Researcher: The target is YdaS, the antitoxin of the YdaST toxin-antitoxin system from Azospirillum. The site spans its N-terminal helix and a later stretch of helices and loops leading into an acidic tail.

Target sequence: MSYAFNIIERLGGTRKVARMLGAAASTVQSWKECGEIPAPRQRELLRIAKREALPLQAEDFFKDDEEDPQSGDVGATGQKDPT

Starting nanobody: EVQLQASGGGLVQPGGSLRLSCAASGIIFSRYAMSWYRQAPGKQREVVATIYTDGDTAYQDSVEGRFTISRDMAKNTVYLQMNSLKPEDTAVYFCNALRFGRRISNYWGQGTQVTVSS

A model of the two together, with the target as the first chain:
Amino acid sequence: MSYAFNIIERLGGTRKVARMLGAAASTVQSWKECGEIPAPRQRELLRIAKREALPLQAEDFFKDDEEDPQSGDVGATGQKDPT
Amino acid sequence: EVQLQASGGGLVQPGGSLRLSCAASGIIFSRYAMSWYRQAPGKQREVVATIYTDGDTAYQDSVEGRFTISRDMAKNTVYLQMNSLKPEDTAVYFCNALRFGRRISNYWGQGTQVTVSS
Repeated sequence: MSYAFNIIERLGGTRKVARMLGAAASTVQSWKECGEIPAPRQRELLRIAKREALPLQAEDFFKDDEEDPQSGDVGATGQKDPT
Repeated sequence: EVQLQASGGGLVQPGGSLRLSCAASGIIFSRYAMSWYRQAPGKQREVVATIYTDGDTAYQDSVEGRFTISRDMAKNTVYLQMNSLKPEDTAVYFCNALRFGRRISNYWGQGTQVTVSS
């Protein structure tokens, strides 16, 4: 999954992100599909996320796939919902 | 195993204060954006406050100036100080830990009830 796909889904999906940005849903969908969000729109998303306290950070837009040698989660490998 | 243990909820009168705590285990705490979310009956869960990995903070407009998110790196604990509480703050509060890395790690704590009524 690309960073663009992951960010858009975490923010609530294509239509919600389109409303946040005042953009066409088809435009946002194309970012999910191509795996890239234009840099001006990345900055706009960060401003909106900060204003709304959403956990989106500039590093979430890195195209570099380099990761820490260890994730820091001994025994954890995925996402969990509240139980 | 990763655990987020939220506590500190309760019943208070309007204008009162509460402090929520969320103790994390099984993660390298400094690598996670930590957030508080809340969910009122019949409503969708919404983010209330976030403390980012660099220590910067952000708040939902309706709580800014009244709520303060903070963390204690030695105790792997995030806090939400809630002052000047209003009936509309009534909800179940959840803490969240989120990290982008080789895999997305997204963990939720159990909710703690906050009730503001006279």

What holds them together?

Modeller: All structures and binding effects here are predicted; none are measured. Nanobody numbering is sequential, and residues are the binder's unless assigned to the target. In CDR2, Y52 lies against target K50, P55 and Q57, T50 and T53 supply hydrogen bonds, and D56 pairs with target K50. In CDR3, L98, F100 and I104 meet the target's N-terminal helix. This design begins as the current lead.

Researcher: Take Y to R at position 52, A to V at 58 and I to L at 104. This variant and the current lead bind about equally: true or false?

Modeller: False; predicted binding is far worse. Y52 and A58 flanked target K50, and I104 met target N6. The variant has no reliable placement, so its contacts are unknown, and no single mutation can be blamed.

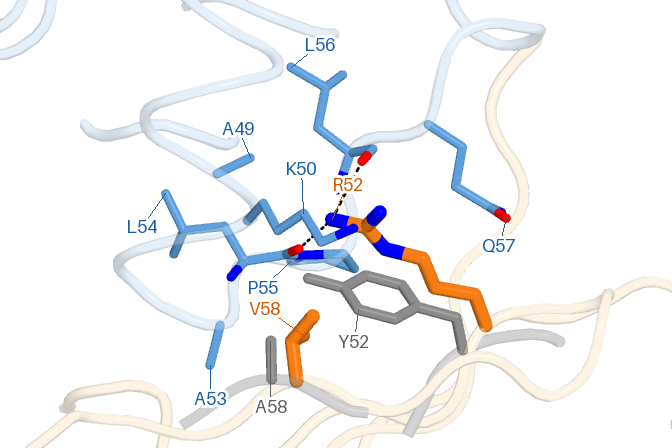
Y to R at 52 and A to V at 58 near target K50 and P55, with old side chains gray, new ones orange and target residues blue. The close-ups each come from a single predicted structure, whose polar contacts are dashed; the text counts only contacts that most of the models share.

Researcher: Is the variant with R to Y at position 31, T to I at 50 and G to R at 101 stronger than the current lead?

Modeller: No, it is predicted weaker, with an uncertain pose. Of the three original residues, only T50 made steady contact, including a hydrogen bond to the backbone of target A53. Isoleucine lacks its hydroxyl, which may contribute.

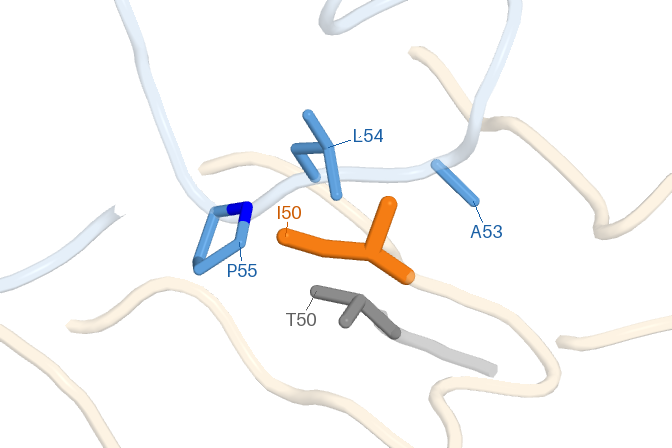
T to I at 50 beside target A53, L54 and P55.

Researcher: Do I to M at position 27, G to A at 101 and R to N at 102 make a stronger binder?

Modeller: No, it is expected to bind about as well. In a shifted pose, A101 rests against target D64 and N102 hydrogen-bonds to that residue's backbone, while M27 stays peripheral. The new contacts bring no net gain, so the lead stands.

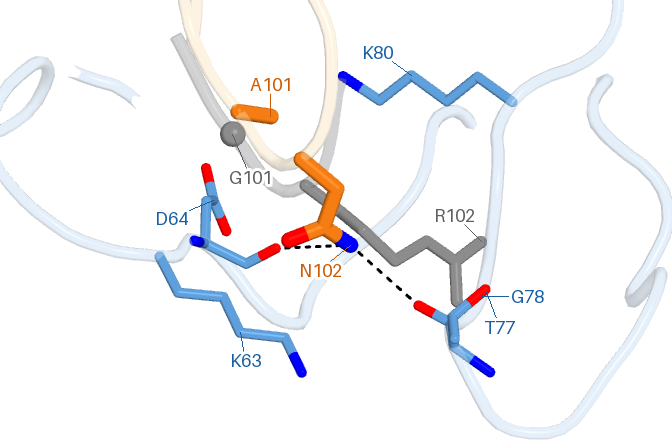
R to N at 102 and G to A at 101 near target K63 and D64, with the old binder overlaid on the new pose.

Researcher: Is binding worse or better with Y to R at position 52 alone?

Modeller: Worse in the prediction, with no dependable pose. Besides covering target K50, P55 and Q57, tyrosine hydrogen-bonded to the backbone of target L54. Arginine probably replaces the flat ring poorly, and it brings positive charge near a lysine.

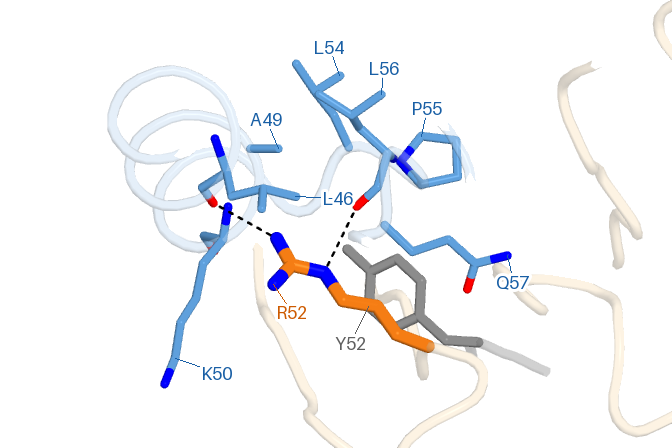
Y to R at 52 among target K50, L54, P55 and Q57.

Researcher: How does the variant with Y to T at position 52, A to G at 58 and L to I at 98 stack up?

Modeller: Behind the lead on computed binding, and its placement is unresolved. Two side chains beside target K50 shrink, and one against target R10 and P55 changes its branching. Lost packing is plausible, though the effects cannot be separated.

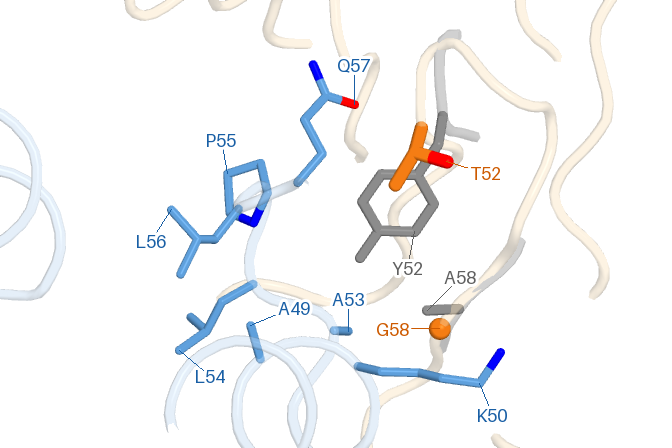
Y to T at 52 and A to G at 58 near target K50, A53 and P55.

Researcher: Is S to W at position 35 likely to hurt the interaction?

Modeller: Yes, the predicted loss is large. Serine only grazed target P55, and no credible pose emerges with tryptophan. Its bulky rings probably find no room.

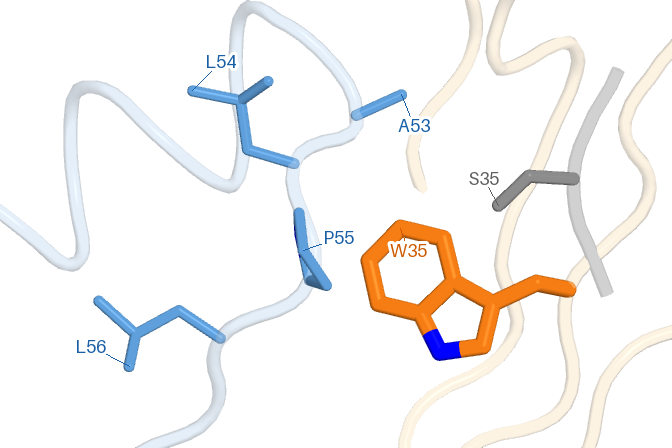
S to W at 35 by target L54 and P55.

Researcher: With F to V at position 100, binding stays about equal: true or false?

Modeller: False; modelled binding is better, and this becomes the current lead. Valine gives up target R10, keeps target N6, I7 and D60, and hydrogen-bonds to the last through its backbone. The smaller side chain may let the binder resettle: the pose shifts, and CDR1 gains contacts with target E66, D68 and P69.

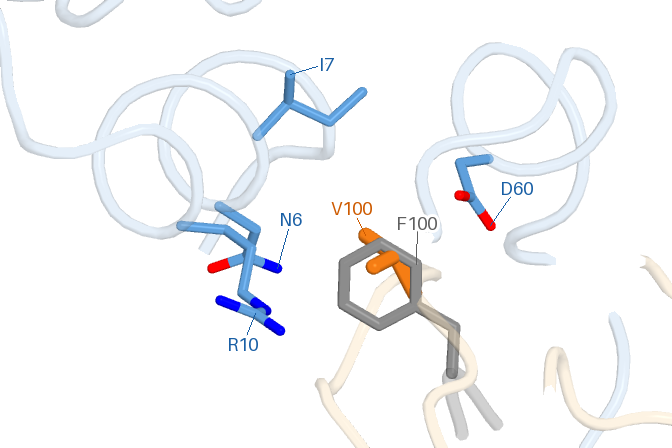
F to V at 100 among target N6, I7, R10 and D60.

Researcher: Does I to A at position 104 give a stronger binder than this lead?

Modeller: No, a weaker one, by prediction. Both side chains touch target N6, but alanine presumably offers too little surface.

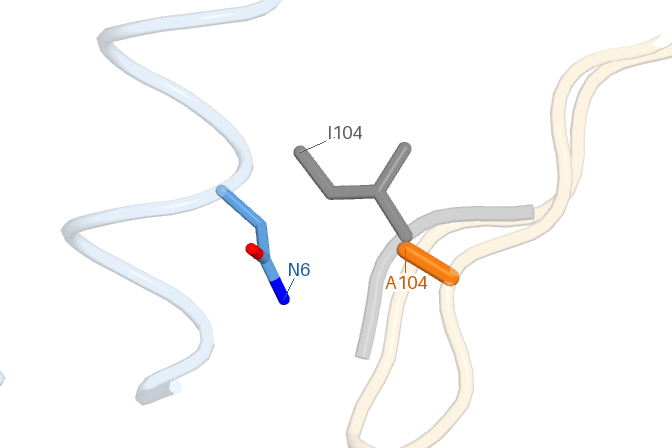
I to A at 104 beside target N6.

Researcher: Do Y to N at position 59, R to S at 102 and I to L at 104 strengthen binding?

Modeller: No, computed binding weakens. Position 59 stays marginal, L104 still meets target N6, and the S102 backbone gains a hydrogen bond to that asparagine. Elsewhere, R31 loses its salt bridge to target E66, a possible cost.

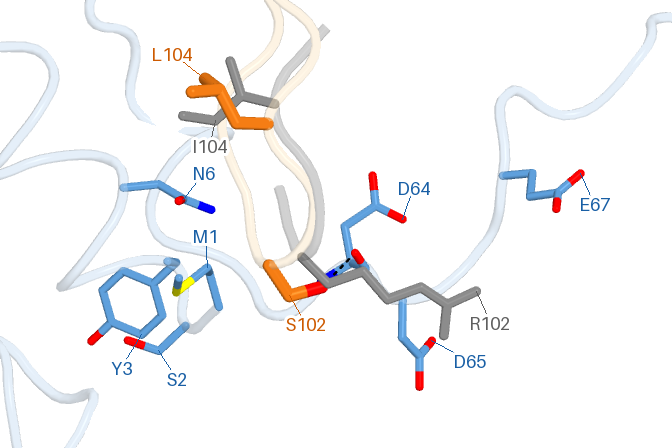
R to S at 102 and I to L at 104 near target N6 and D64.

Researcher: Is binding worse or better with R to G at position 102, I to A at 104 and N to D at 106?

Modeller: Neither; it is predicted about unchanged, so the lead stays. G102 and A104 only skim the target's first helix, and D106 has no lasting contact. In a shifted pose, CDR3 gains contacts around target D60 while CDR1 loses some with the tail. Since A104 alone hurt, the other mutations apparently compensate.

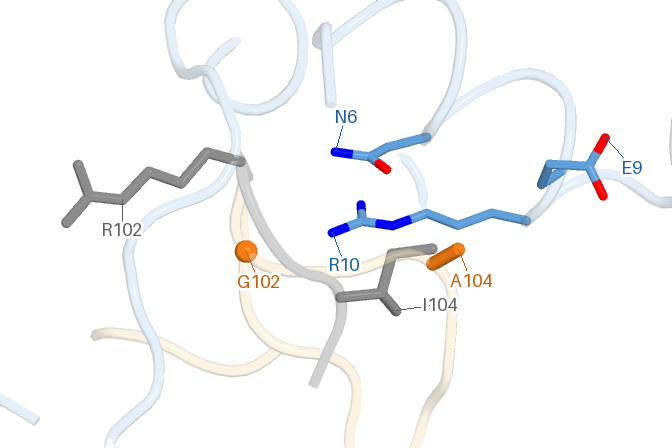
R to G at 102 and I to A at 104 near target N6, E9 and R10, with the old binder overlaid on the new pose.

Researcher: How does R to Y at position 99 compare with the current lead?

Modeller: It falls behind in predicted binding. Arginine hovered near target E66, E67 and D68; tyrosine instead leans on target P69. The pose moves, breaking R31's salt bridge and V100's backbone hydrogen bond. Positive charge probably suits this acidic stretch better.

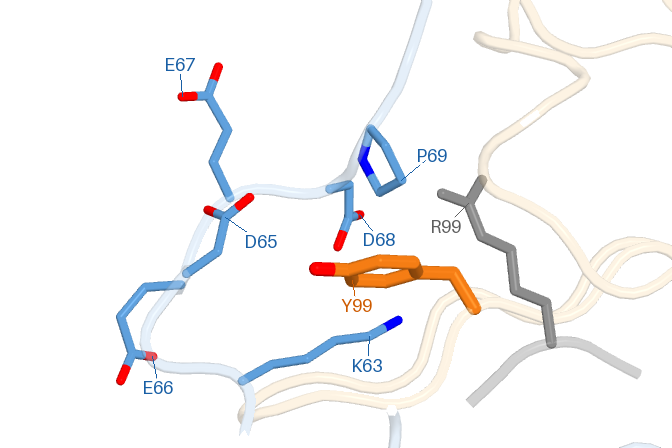
R to Y at 99 along target E66 to P69.

Researcher: Is T to R at position 50 likely to hurt?

Modeller: Yes, severely, according to the prediction, and no trustworthy pose remains. Threonine fitted against target P55 while bonding to the backbone of target A53. Together with the earlier isoleucine variant, this suggests a tight spot suited to a small hydroxyl-bearing residue.

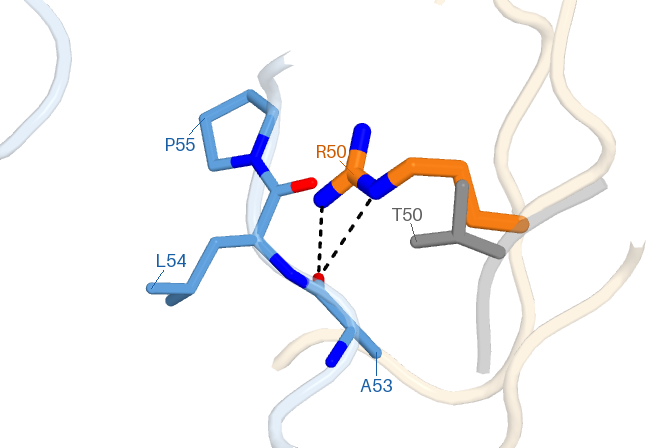
T to R at 50 beside target A53, L54 and P55.

Researcher: T to E at position 57, R to K at 102 and N to W at 106 leave binding about equal: true or false?

Modeller: False; it is expected to worsen. Position 57 remains peripheral, K102 settles against target Y3 and F62 to D64, and W106 reaches target G78. However, A33 leaves target P55 and T53 loses its hydrogen bond to target E59, perhaps outweighing the gains.

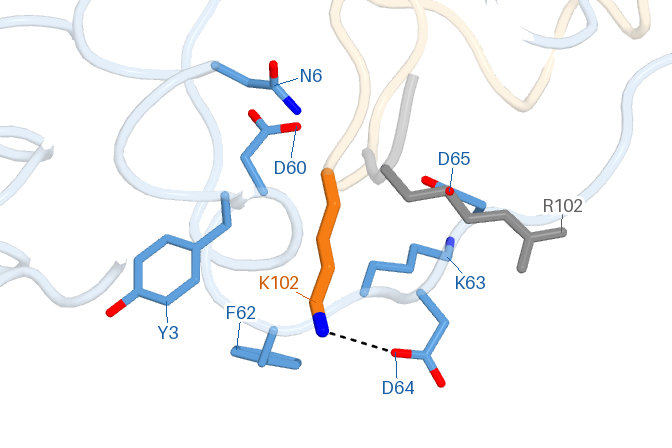
R to K at 102 near target Y3, F62, K63 and D64, with the old binder overlaid on the new pose.

Researcher: Is the variant with only R to S at position 102 stronger than the current lead?

Modeller: No, it is modelled as weaker. Glancing contacts with target M1, N6, K63 and D64 give way to a hydrogen bond from the serine's backbone to target N6. These contacts do not explain the loss.

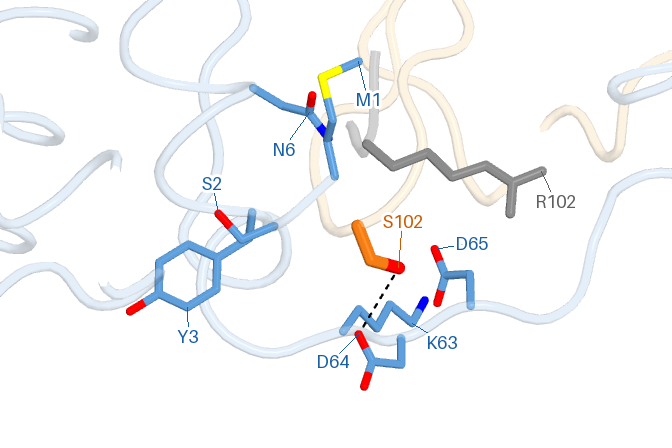
R to S at 102 near target M1, N6, K63 and D64.

Researcher: Does A to I at position 33 make a stronger binder?

Modeller: No, predicted binding is weaker. Isoleucine keeps alanine's contact with target P55 and adds target Q57, but its bulk may displace the binder: the pose changes, and polar links to target D60, E66 and D68 disappear.

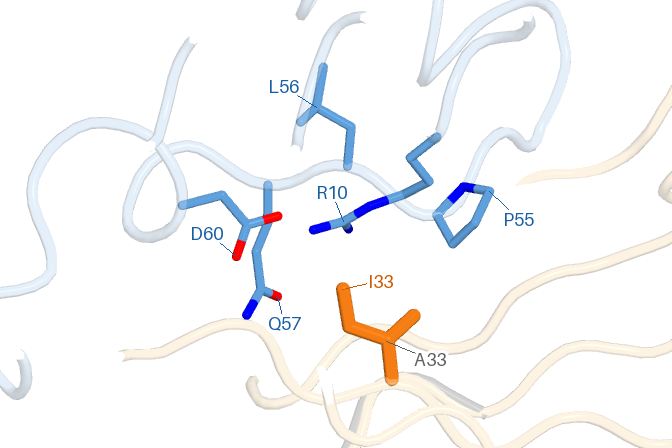
A to I at 33 by target P55 and Q57, with the old binder overlaid on the new pose.

Researcher: Is binding worse or better with N to D at position 106 alone?

Modeller: Better in the prediction, so D106 joins V100 in the lead. Asparagine merely brushed target R10; negatively charged aspartate forms a salt bridge with it, one absent from the earlier combination containing D106. N96 and I104 also engage that arginine as the pose adjusts, apparently outweighing CDR1's lost tail contacts.

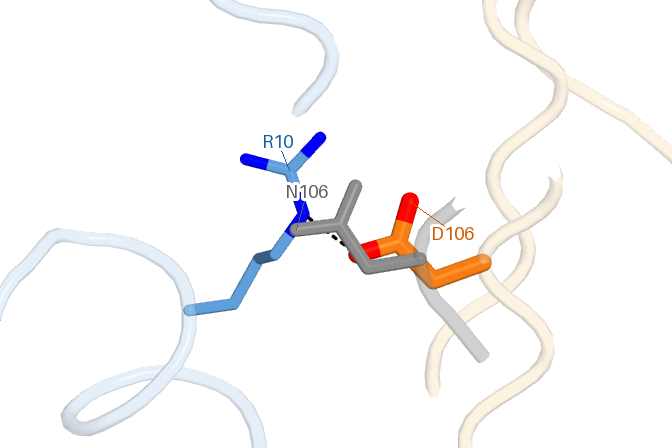
N to D at 106 beside target R10.

Researcher: How does the variant with T to I at position 53, L to K at 98 and Y to H at 107 stack up?

Modeller: Far behind the lead on computed binding. Isoleucine loses threonine's side-chain hydrogen bonds to target Q57 and E59. K98 puts positive charge against target R10, which loses its bonds to the binder's Y37 and N96. Either could be costly; position 107 makes no steady contact before or after.

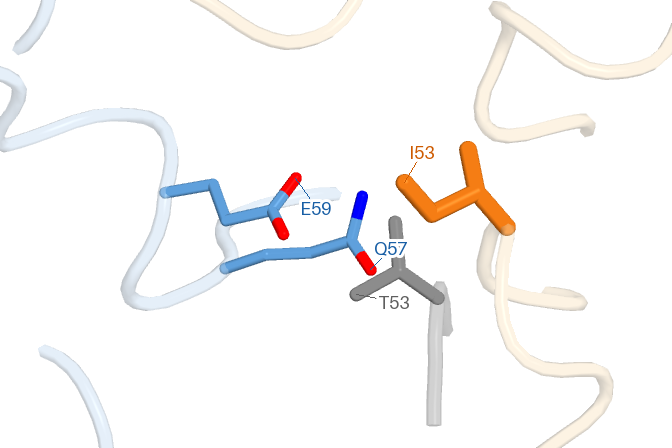
T to I at 53 beside target Q57 and E59.

Researcher: Are V to L at position 100, R to G at 102 and S to R at 105 likely to hurt?

Modeller: No, they are predicted to help, and all three are kept. L100 trades target N6 for target R10 while holding target I7 and D60. G102 loses the backbone bond to target N6. Position 105, previously marginal, now forms a salt bridge with target D64 and hydrogen bonds to the backbones of target D64 and E66. In the shifted pose, I27 and I28 also meet the tail. Charge pairing plausibly helps, but no mutation is isolated.

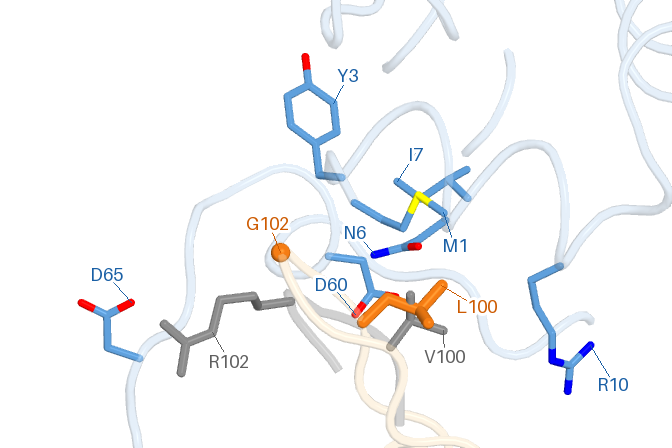
V to L at 100 and R to G at 102 near target N6, I7, R10 and D60.

Researcher: With L to Y at position 98, R to I at 99 and L to W at 100, binding about matches the current lead: true or false?

Modeller: False; modelled binding is far worse. Isoleucine cannot keep R99's salt bridges to target D64, E66 and D68. Y98 adds a hydrogen bond to target D60, but W100 leaves target I7 and R10, and I27 and I28 lose tail contacts as the binder moves. Lost charge and added bulk may both matter.

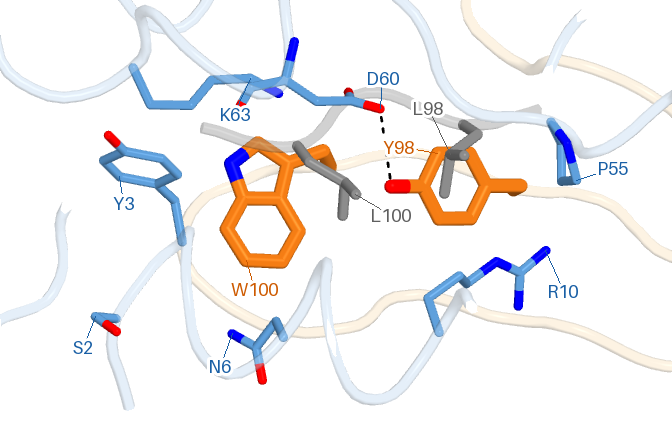
L to W at 100 and L to Y at 98 near target Y3, R10, P55 and D60.

Researcher: Which design is best overall?

Modeller: The one with F to L at position 100, R to G at 102, S to R at 105 and N to D at 106. Its predicted binding is far better than the starting design's, and its interface is modelled confidently.

Final sequence: EVQLQASGGGLVQPGGSLRLSCAASGIIFSRYAMSWYRQAPGKQREVVATIYTDGDTAYQDSVEGRFTISRDMAKNTVYLQMNSLKPEDTAVYFCNALRLGGRIRDYWGQGTQVTVSS

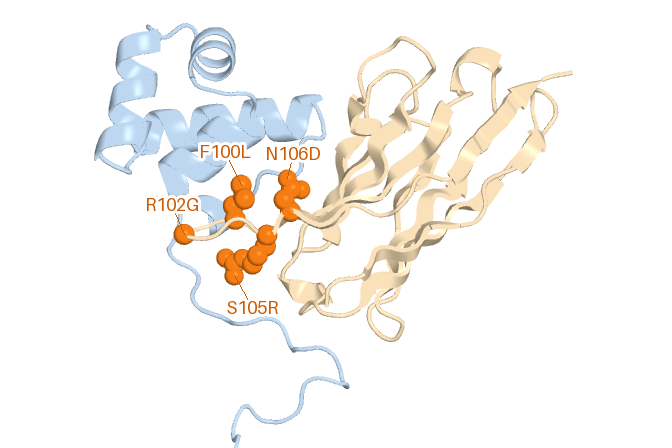
The whole final complex, with the target pale blue, the binder pale orange and side chains that differ from the start as orange spheres.

Researcher: What does this target want from a binder?

Modeller: The predictions favor a close fit around target P55 and Q57: tyrosine at binder position 52, small hydrogen-bonding threonines at 50 and 53, and small residues at 33 and 35. Against the target's first helix, they favor medium aliphatic side chains at 98, 100 and 104, plus aspartate at 106 to pair with target R10. Toward the acidic tail, they favor arginine at 99 and 105. The evidence for 53, 98 and 105 comes only from combined mutations.

They argue against bulk at 33, 35 or 50, replacing the ring at 52, removing the charge at 99, and serine at 102 or alanine at 104 on its own. They also caution against adding a local contact at the expense of hydrogen bonds and salt bridges elsewhere.